# Side-chain replacements in a minibinder for a LuxR family regulator

The target is a LuxR family transcriptional regulator from Micromonospora.

Target sequence: MTTPTTTDVPTIAPADLIAVRLLAEGYTVFQIARKLNVGESAMCMRLSRMRDRIAARTNAHAIVILARAGQLDLRERTR

Starting minibinder: SDNLSPEERAVKAFYRVLTEVIIKQLEKGSPLSVDEVKKIIKKEFKKNKVKASKKDLLKIFEKHFGAPEGAETEADQILLLIKKALEKLQ

In silico complex, binder last:
Amino acid sequence: MTTPTTTDVPTIAPADLIAVRLLAEGYTVFQIARKLNVGESAMCMRLSRMRDRIAARTNAHAIVILARAGQLDLRERTR
Amino acid sequence: SDNLSPEERAVKAFYRVLTEVIIKQLEKGSPLSVDEVKKIIKKEFKKNKVKASKKDLLKIFEKHFGAPEGAETEADQILLLIKKALEKLQ
Repeated sequence: MTTPTTTDVPTIAPADLIAVRLLAEGYTVFQIARKLNVGESAMCMRLSRMRDRIAARTNAHAIVILARAGQLDLRERTR
Repeated sequence: SDNLSPEERAVKAFYRVLTEVIIKQLEKGSPLSVDEVKKIIKKEFKKNKVKASKKDLLKIFEKHFGAPEGAETEADQILLLIKKALEKLQ
């Protein structure tokens, strides 16, 4: 019964994983955009496209999917 | 000191709850109980100075997390567990 949870979830770009980790730490999309030096609208579009790639309904759903797939280690803090 | 609105504090706390539930379920190897999640919620709400009615907190959770009525995926199951724990918070 050892089905890997990562086999069907596309690998998300490192830059998008940084944004998702910041969401998991409780930052707003506006704060994340400022931290990553991007426009807020561009940040929203990147997160929306990321959600579509993994079939996530919300950013919170995306966090669970990516953590279960092993792409996101929630024990690490973003620097 | 802190520029977060009451809703932003709640959302921040909910993301922290989600993170802790995921970590602890991975460590445990099985789903957490409702009581275990309630303890995490109380801890994170205190840390983040969350001050809102349960009715408002449920609205905020549904708006940002889209807590499903069904539990078709493991992700849905975790979100539903958090919603259930929030509903039973005193």

All structures and effects on binding described here are inferred by computation, not measured.

## Leu18Asn

Leu18, in the binder's first helix, rests against the target's Ala60. Replacing it with asparagine is predicted to impair binding, so the starting design remains the running best. Asn18 hydrogen bonds to the backbone of Ala60, and binder Tyr15 gains contact with target Asn59. These gains probably do not repay the cost of putting a polar amide against a nonpolar surface.

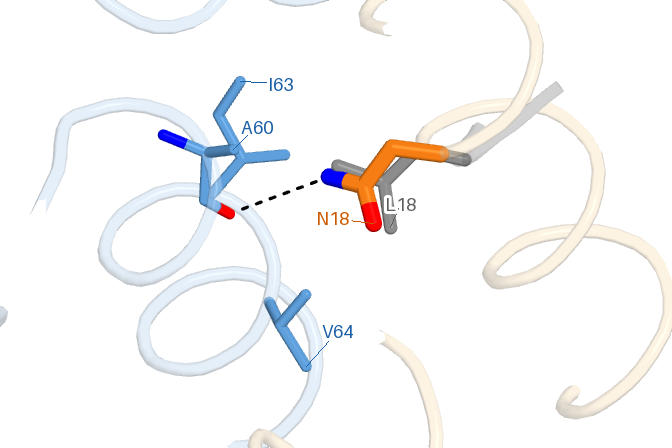
Leu18Asn beside target Ala60, Ile63 and Val64, with the old side chain in gray, the new one in orange and target residues in blue. The close-ups each come from a single predicted structure, whose polar contacts are dashed; only those that persist from model to model count as bonds in the text.

## Ile22Phe

One turn along the helix, Ile22 touches target Val64 and Leu74. The phenylalanine variant is predicted to bind better and becomes the running best. Its ring keeps those partners and reaches target Ala67 and Arg68, while binder Asp76 gains a hydrogen bond to target His61. The larger side chain appears to cover hydrophobic surface that isoleucine leaves open.

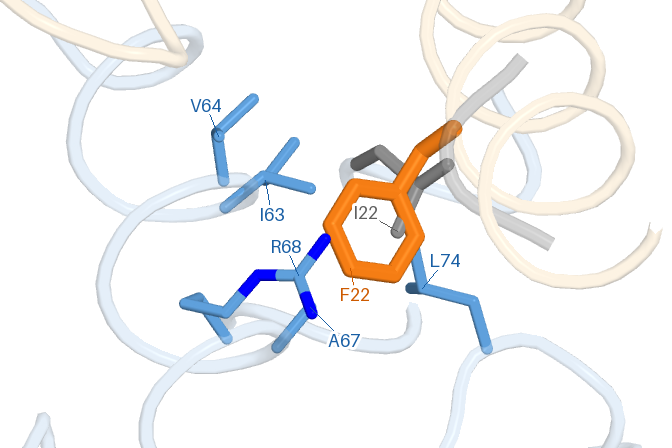
Ile22Phe among target Ile63, Val64, Ala67, Arg68 and Leu74.

## Thr19Met

Binder Thr19 hydrogen bonds to the backbone of target Ala24 and lies against Leu74. Methionine here is predicted to be very damaging and is not kept. It touches target Ile63 and Leu74, but the hydrogen bond disappears, as does the packing of binder Arg16 against target Glu25. A long side chain may fit poorly in a space that accommodates a short, branched one.

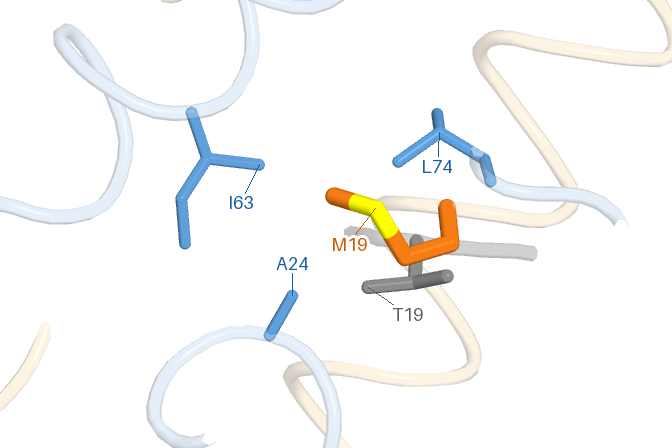
Thr19Met with target Ala24, Ile63 and Leu74.

## Ala75Ser

Ala75, in the binder's fourth helix, sits against target His61 and Val64. With serine, the design is predicted to bind far worse, and alanine stays. Ser75 retains only Val64, and neighboring Asp76 loses its hydrogen bond to His61, although binder Tyr15 picks up target Ala24 and Gly26. A hydroxyl is probably costly in this close, nonpolar contact.

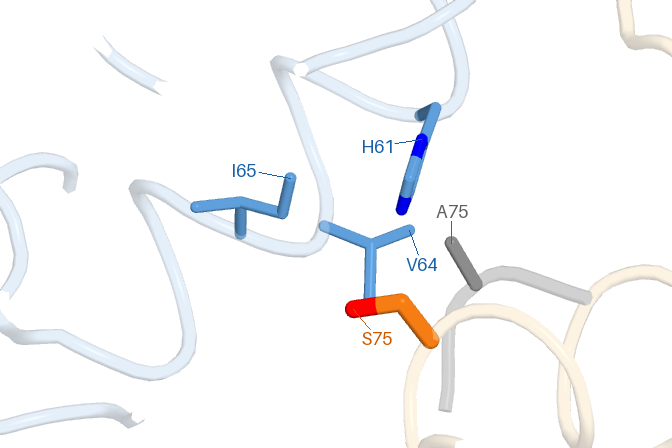
Ala75Ser near target His61, Val64 and Ile65.

## Arg16Thr, Phe22Met and Ile23Val

In the running best, Arg16 bonds to the backbone of target Ala24 and leans on Glu25. Phe22 covers target Val64, Ala67, Arg68 and Leu74, and Ile23 meets Leu74 and Arg75. Together, the replacements are predicted to impair binding severely, and none is carried forward.

Thr16 only grazes arginine's former partners, Met22 misses Arg68, and Val23 keeps the isoleucine's contacts. The fourth helix also loses contacts with target His61 and Val64. Reduced coverage is a plausible cause, but no single replacement can be blamed.

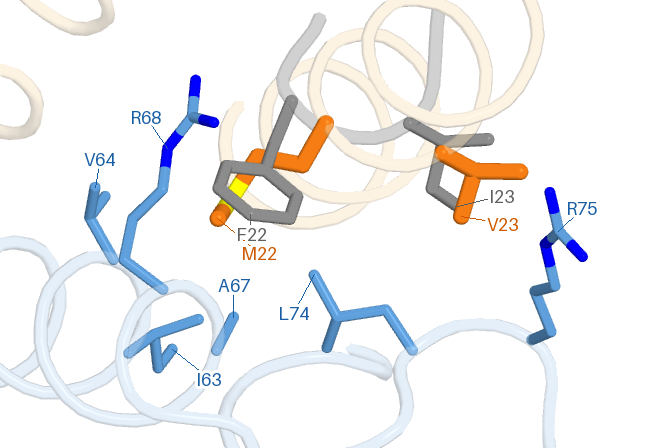
Phe22Met and Ile23Val with target Ile63, Val64, Ala67, Arg68, Leu74 and Arg75.

## Leu26Met

Leu26, in the binder's first helix, just brushes target Arg68. Methionine is predicted to be tolerated, with no clear gain, so the running best is unchanged. Met26 makes the same glancing contact, suggesting that either side chain contributes little to the interface.

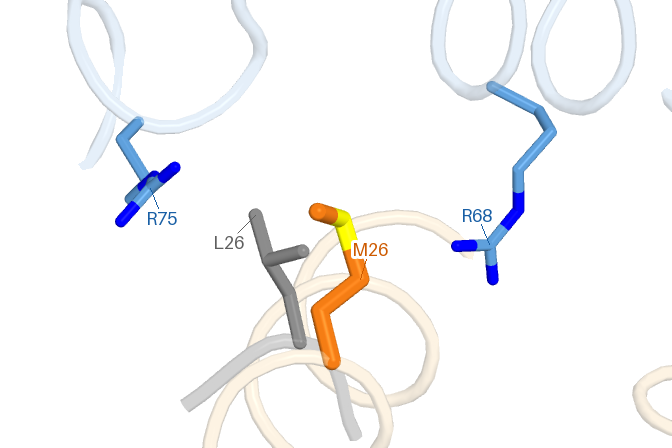
Leu26Met near target Arg68 and Arg75.

## Leu79Ile

Leu79, in the binder's fourth helix, makes only faint contact with target Ala60 and His61. Its isomer isoleucine is predicted to be advantageous, giving a new running best. Ile79 packs against His61. Since size and hydrophobicity hardly change, the benefit likely comes from shape: branching nearer the backbone may place carbon atoms closer to the histidine ring.

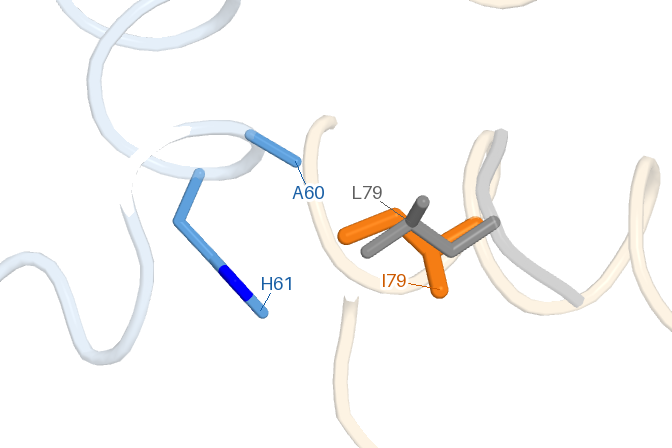
Leu79Ile beside target Ala60 and His61.

## Tyr15Asn, Thr19Gln and Phe22Tyr

Binder Tyr15 lies across target Leu23, Asn59, Ala60 and Ile63. Thr19 engages Ala24 and Leu74, while Phe22 occupies the patch around Val64. This combination is predicted to be very harmful and is set aside. The variant has no reliably modelled position on the target, so its contacts cannot be read. Putting amides and a hydroxyl along a largely nonpolar face may be responsible, though their effects cannot be separated.

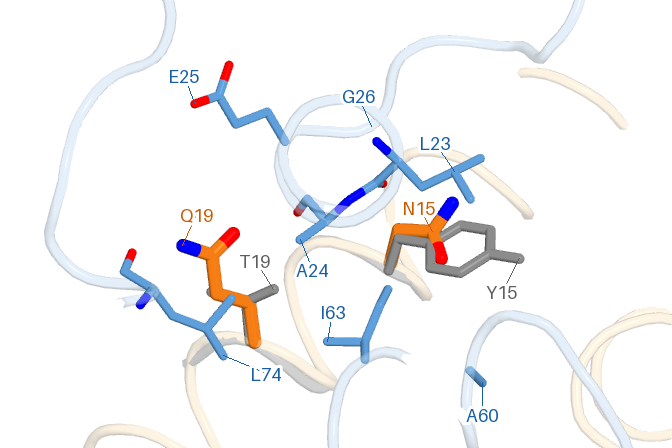
Tyr15Asn and Thr19Gln, with the variant overlaid on the earlier design's pose, near target Leu23, Ala24, Glu25, Gly26, Ala60, Ile63 and Leu74.

## Tyr15Phe

This replacement removes only the hydroxyl from the binder ring that touches target Leu23, Asn59, Ala60 and Ile63. It is predicted to be harmless but no better, and tyrosine is retained. Phe15 keeps all these partners except Leu23, and binder Arg16 loses its hydrogen bond to target Ala24. The ring seems to matter more than the hydroxyl.

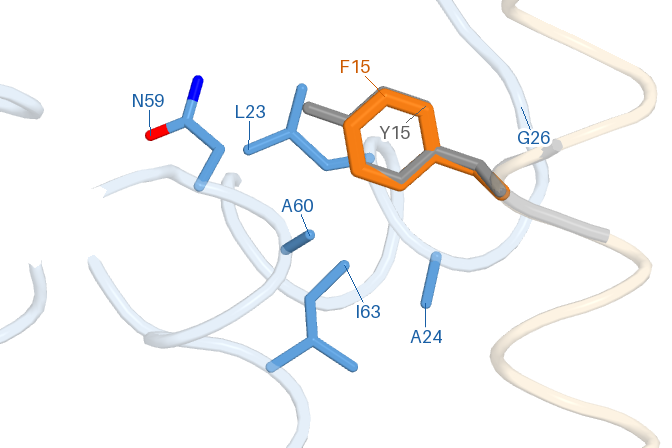
Tyr15Phe with target Leu23, Ala24, Gly26, Asn59, Ala60 and Ile63.

## Tyr15Ser, Leu18Trp and Glu27Tyr

Alongside Tyr15 and its patch, binder Leu18 now contacts target Ala60, Ile63 and Val64, while Glu27 skims Arg75. The variant is predicted to bind much worse, leaving the running best in place. No dependable binding arrangement emerges. Serine removes an aromatic surface and tryptophan may crowd the neighboring site, but these are only possibilities, and Tyr27 may also contribute.

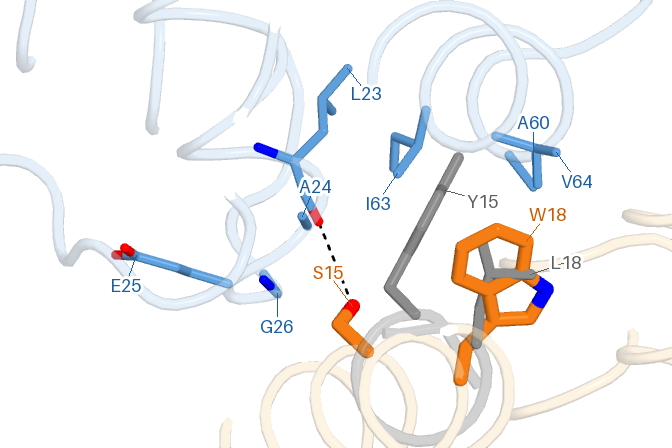
Tyr15Ser and Leu18Trp with target Leu23, Ala24, Glu25, Gly26, Ala60, Ile63 and Val64.

## Lys12Gln, Leu18Glu and Phe22Asp

Binder Lys12 rests on target Gly26, while Leu18 and Phe22 cover the nonpolar stretch from Ala60 to Ala67. Replacing all three is predicted to be highly damaging, and the variant is dropped. Its placement on the target is again uncertain. Burying carboxylates at 18 and 22 would strip them of water at considerable cost, a likely explanation that this combined change cannot confirm.

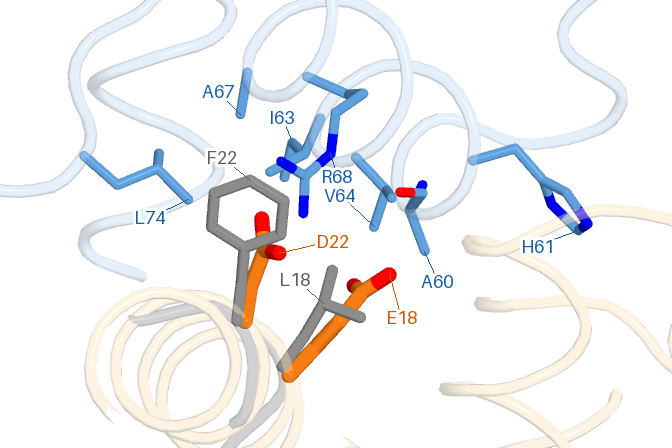
Phe22Asp and Leu18Glu, with the variant superimposed on the earlier design's pose, near target Ala60, His61, Ile63, Val64, Ala67, Arg68 and Leu74.

## Asp2Glu

Asp2, in a loop at the binder's amino terminus, has no persistent partner on the target. Glutamate is predicted to leave binding about the same and is not adopted. It finds no lasting contact either, as is reasonable for a small change that preserves charge at a peripheral position.

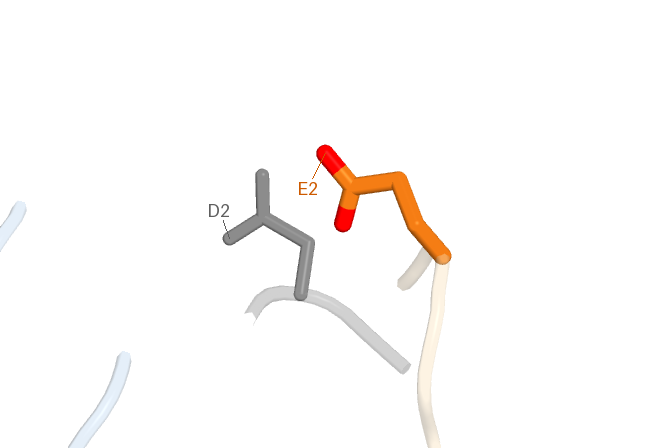
Asp2Glu, with the old binder overlaid on the new pose and no target residue near enough to draw.

## Thr19Val, Leu26Met and Glu44Gln

Thr19 bonds to the backbone of target Ala24 and touches Leu74, Leu26 grazes Arg68, and Glu44, in the binder's second helix, makes no steady target contact. The three replacements are predicted to improve binding, and all enter the running best.

Val19 trades the hydrogen bond for packing against Ala24 and keeps Leu74. Met26 still only brushes Arg68, and Gln44 has no steady partner. Valine closely matches threonine in shape, so compact fit may matter more here than the hydrogen bond. Its contribution is not isolated, however, even though Leu26Met alone made little difference.

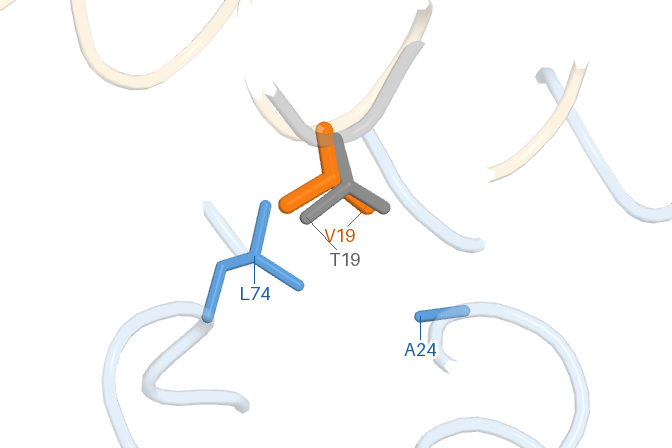
Thr19Val between target Ala24 and Leu74.

## Ile23Phe

Binder Ile23 lies against Leu74 and Arg75 in a target loop. Phenylalanine is predicted to impair binding greatly, so isoleucine stays. Phe23 touches Arg75 but loses Leu74, and the salt bridge that binder Glu27 makes with Arg75 in the running best disappears. Unlike position 22, this site apparently cannot seat a rigid ring without disturbing its neighbors.

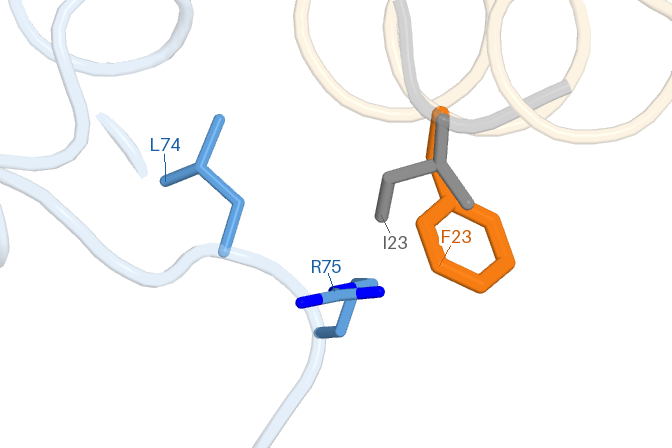
Ile23Phe beside target Leu74 and Arg75.

## Lys12Arg

Lys12, in the binder's first helix, contacts target Gly26. Arginine is predicted to be tolerated without benefit, and the running best stands. Arg12 keeps the contact, suggesting that either long, basic side chain serves. Binder Arg16 no longer sits close to the like-charged target Arg77, but this brings no evident gain.

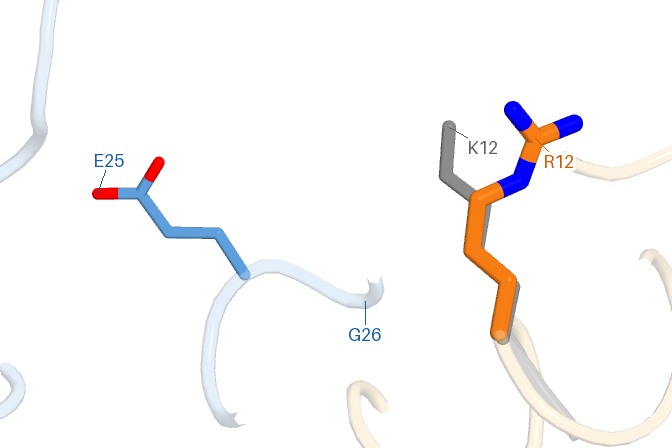
Lys12Arg near target Glu25 and Gly26.

## Tyr15Phe in the Val19 background

In the current running best, Tyr15 packs against target Ala60 and Ile63. Phenylalanine is once more predicted to be harmless, with no advantage, and is not retained. It keeps both partners and adds Asn59, supporting the inference that the hydroxyl is dispensable.

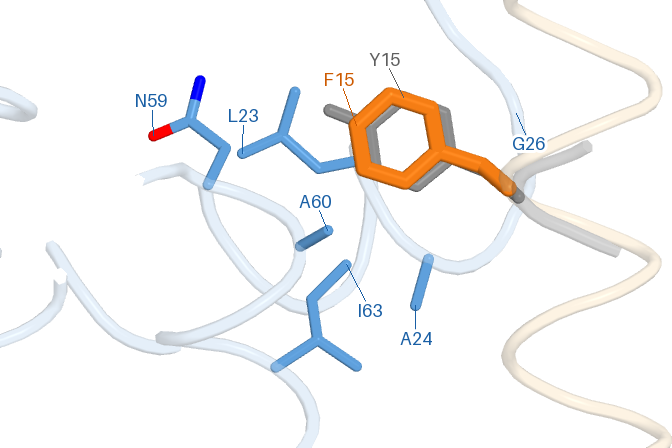
Tyr15Phe among target Leu23, Ala24, Gly26, Asn59, Ala60 and Ile63.

## The resulting design

The best design overall carries Thr19Val, Ile22Phe, Leu26Met, Glu44Gln and Leu79Ile. It is predicted to bind far better than the starting design, and its interface is modelled with confidence.

Final sequence: SDNLSPEERAVKAFYRVLVEVFIKQMEKGSPLSVDEVKKIIKKQFKKNKVKASKKDLLKIFEKHFGAPEGAETEADQIILLIKKALEKLQ

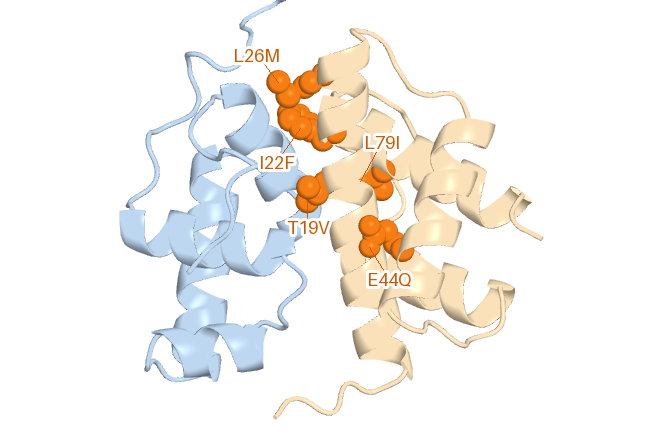
The final complex, with the target in pale blue, the binder in pale orange and side chains that differ from the start as orange spheres.

## What the target wants from a binder

The predictions favor closely fitted nonpolar side chains over target Ala60, Ile63, Val64, Ala67 and Leu74. On the binder's first helix, this means either aromatic ring tested at 15, leucine at 18 and phenylalanine at 22. Position 19 appears to suit a short, branched residue such as valine, and position 23 favors isoleucine over phenylalanine. On the fourth helix, Ala75 and Ile79 fit against target His61.

Polar contacts border this core in the final model. Binder Glu27, Glu74 and Asp76 form salt bridges with target Arg75, Arg68 and Arg57, respectively. Asp76 also hydrogen bonds to His61, and binder Arg16 to the backbone of Ala24, though none of these bonds is tested in isolation. Binder positions 2, 12 and 26 accept conservative replacements.

The predictions disfavor asparagine at 18, serine at 75, methionine at 19 and phenylalanine at 23, as well as combinations that make the nonpolar face polar or charged. Added bulk is favored where it reaches new target surface while preserving the contacts around it.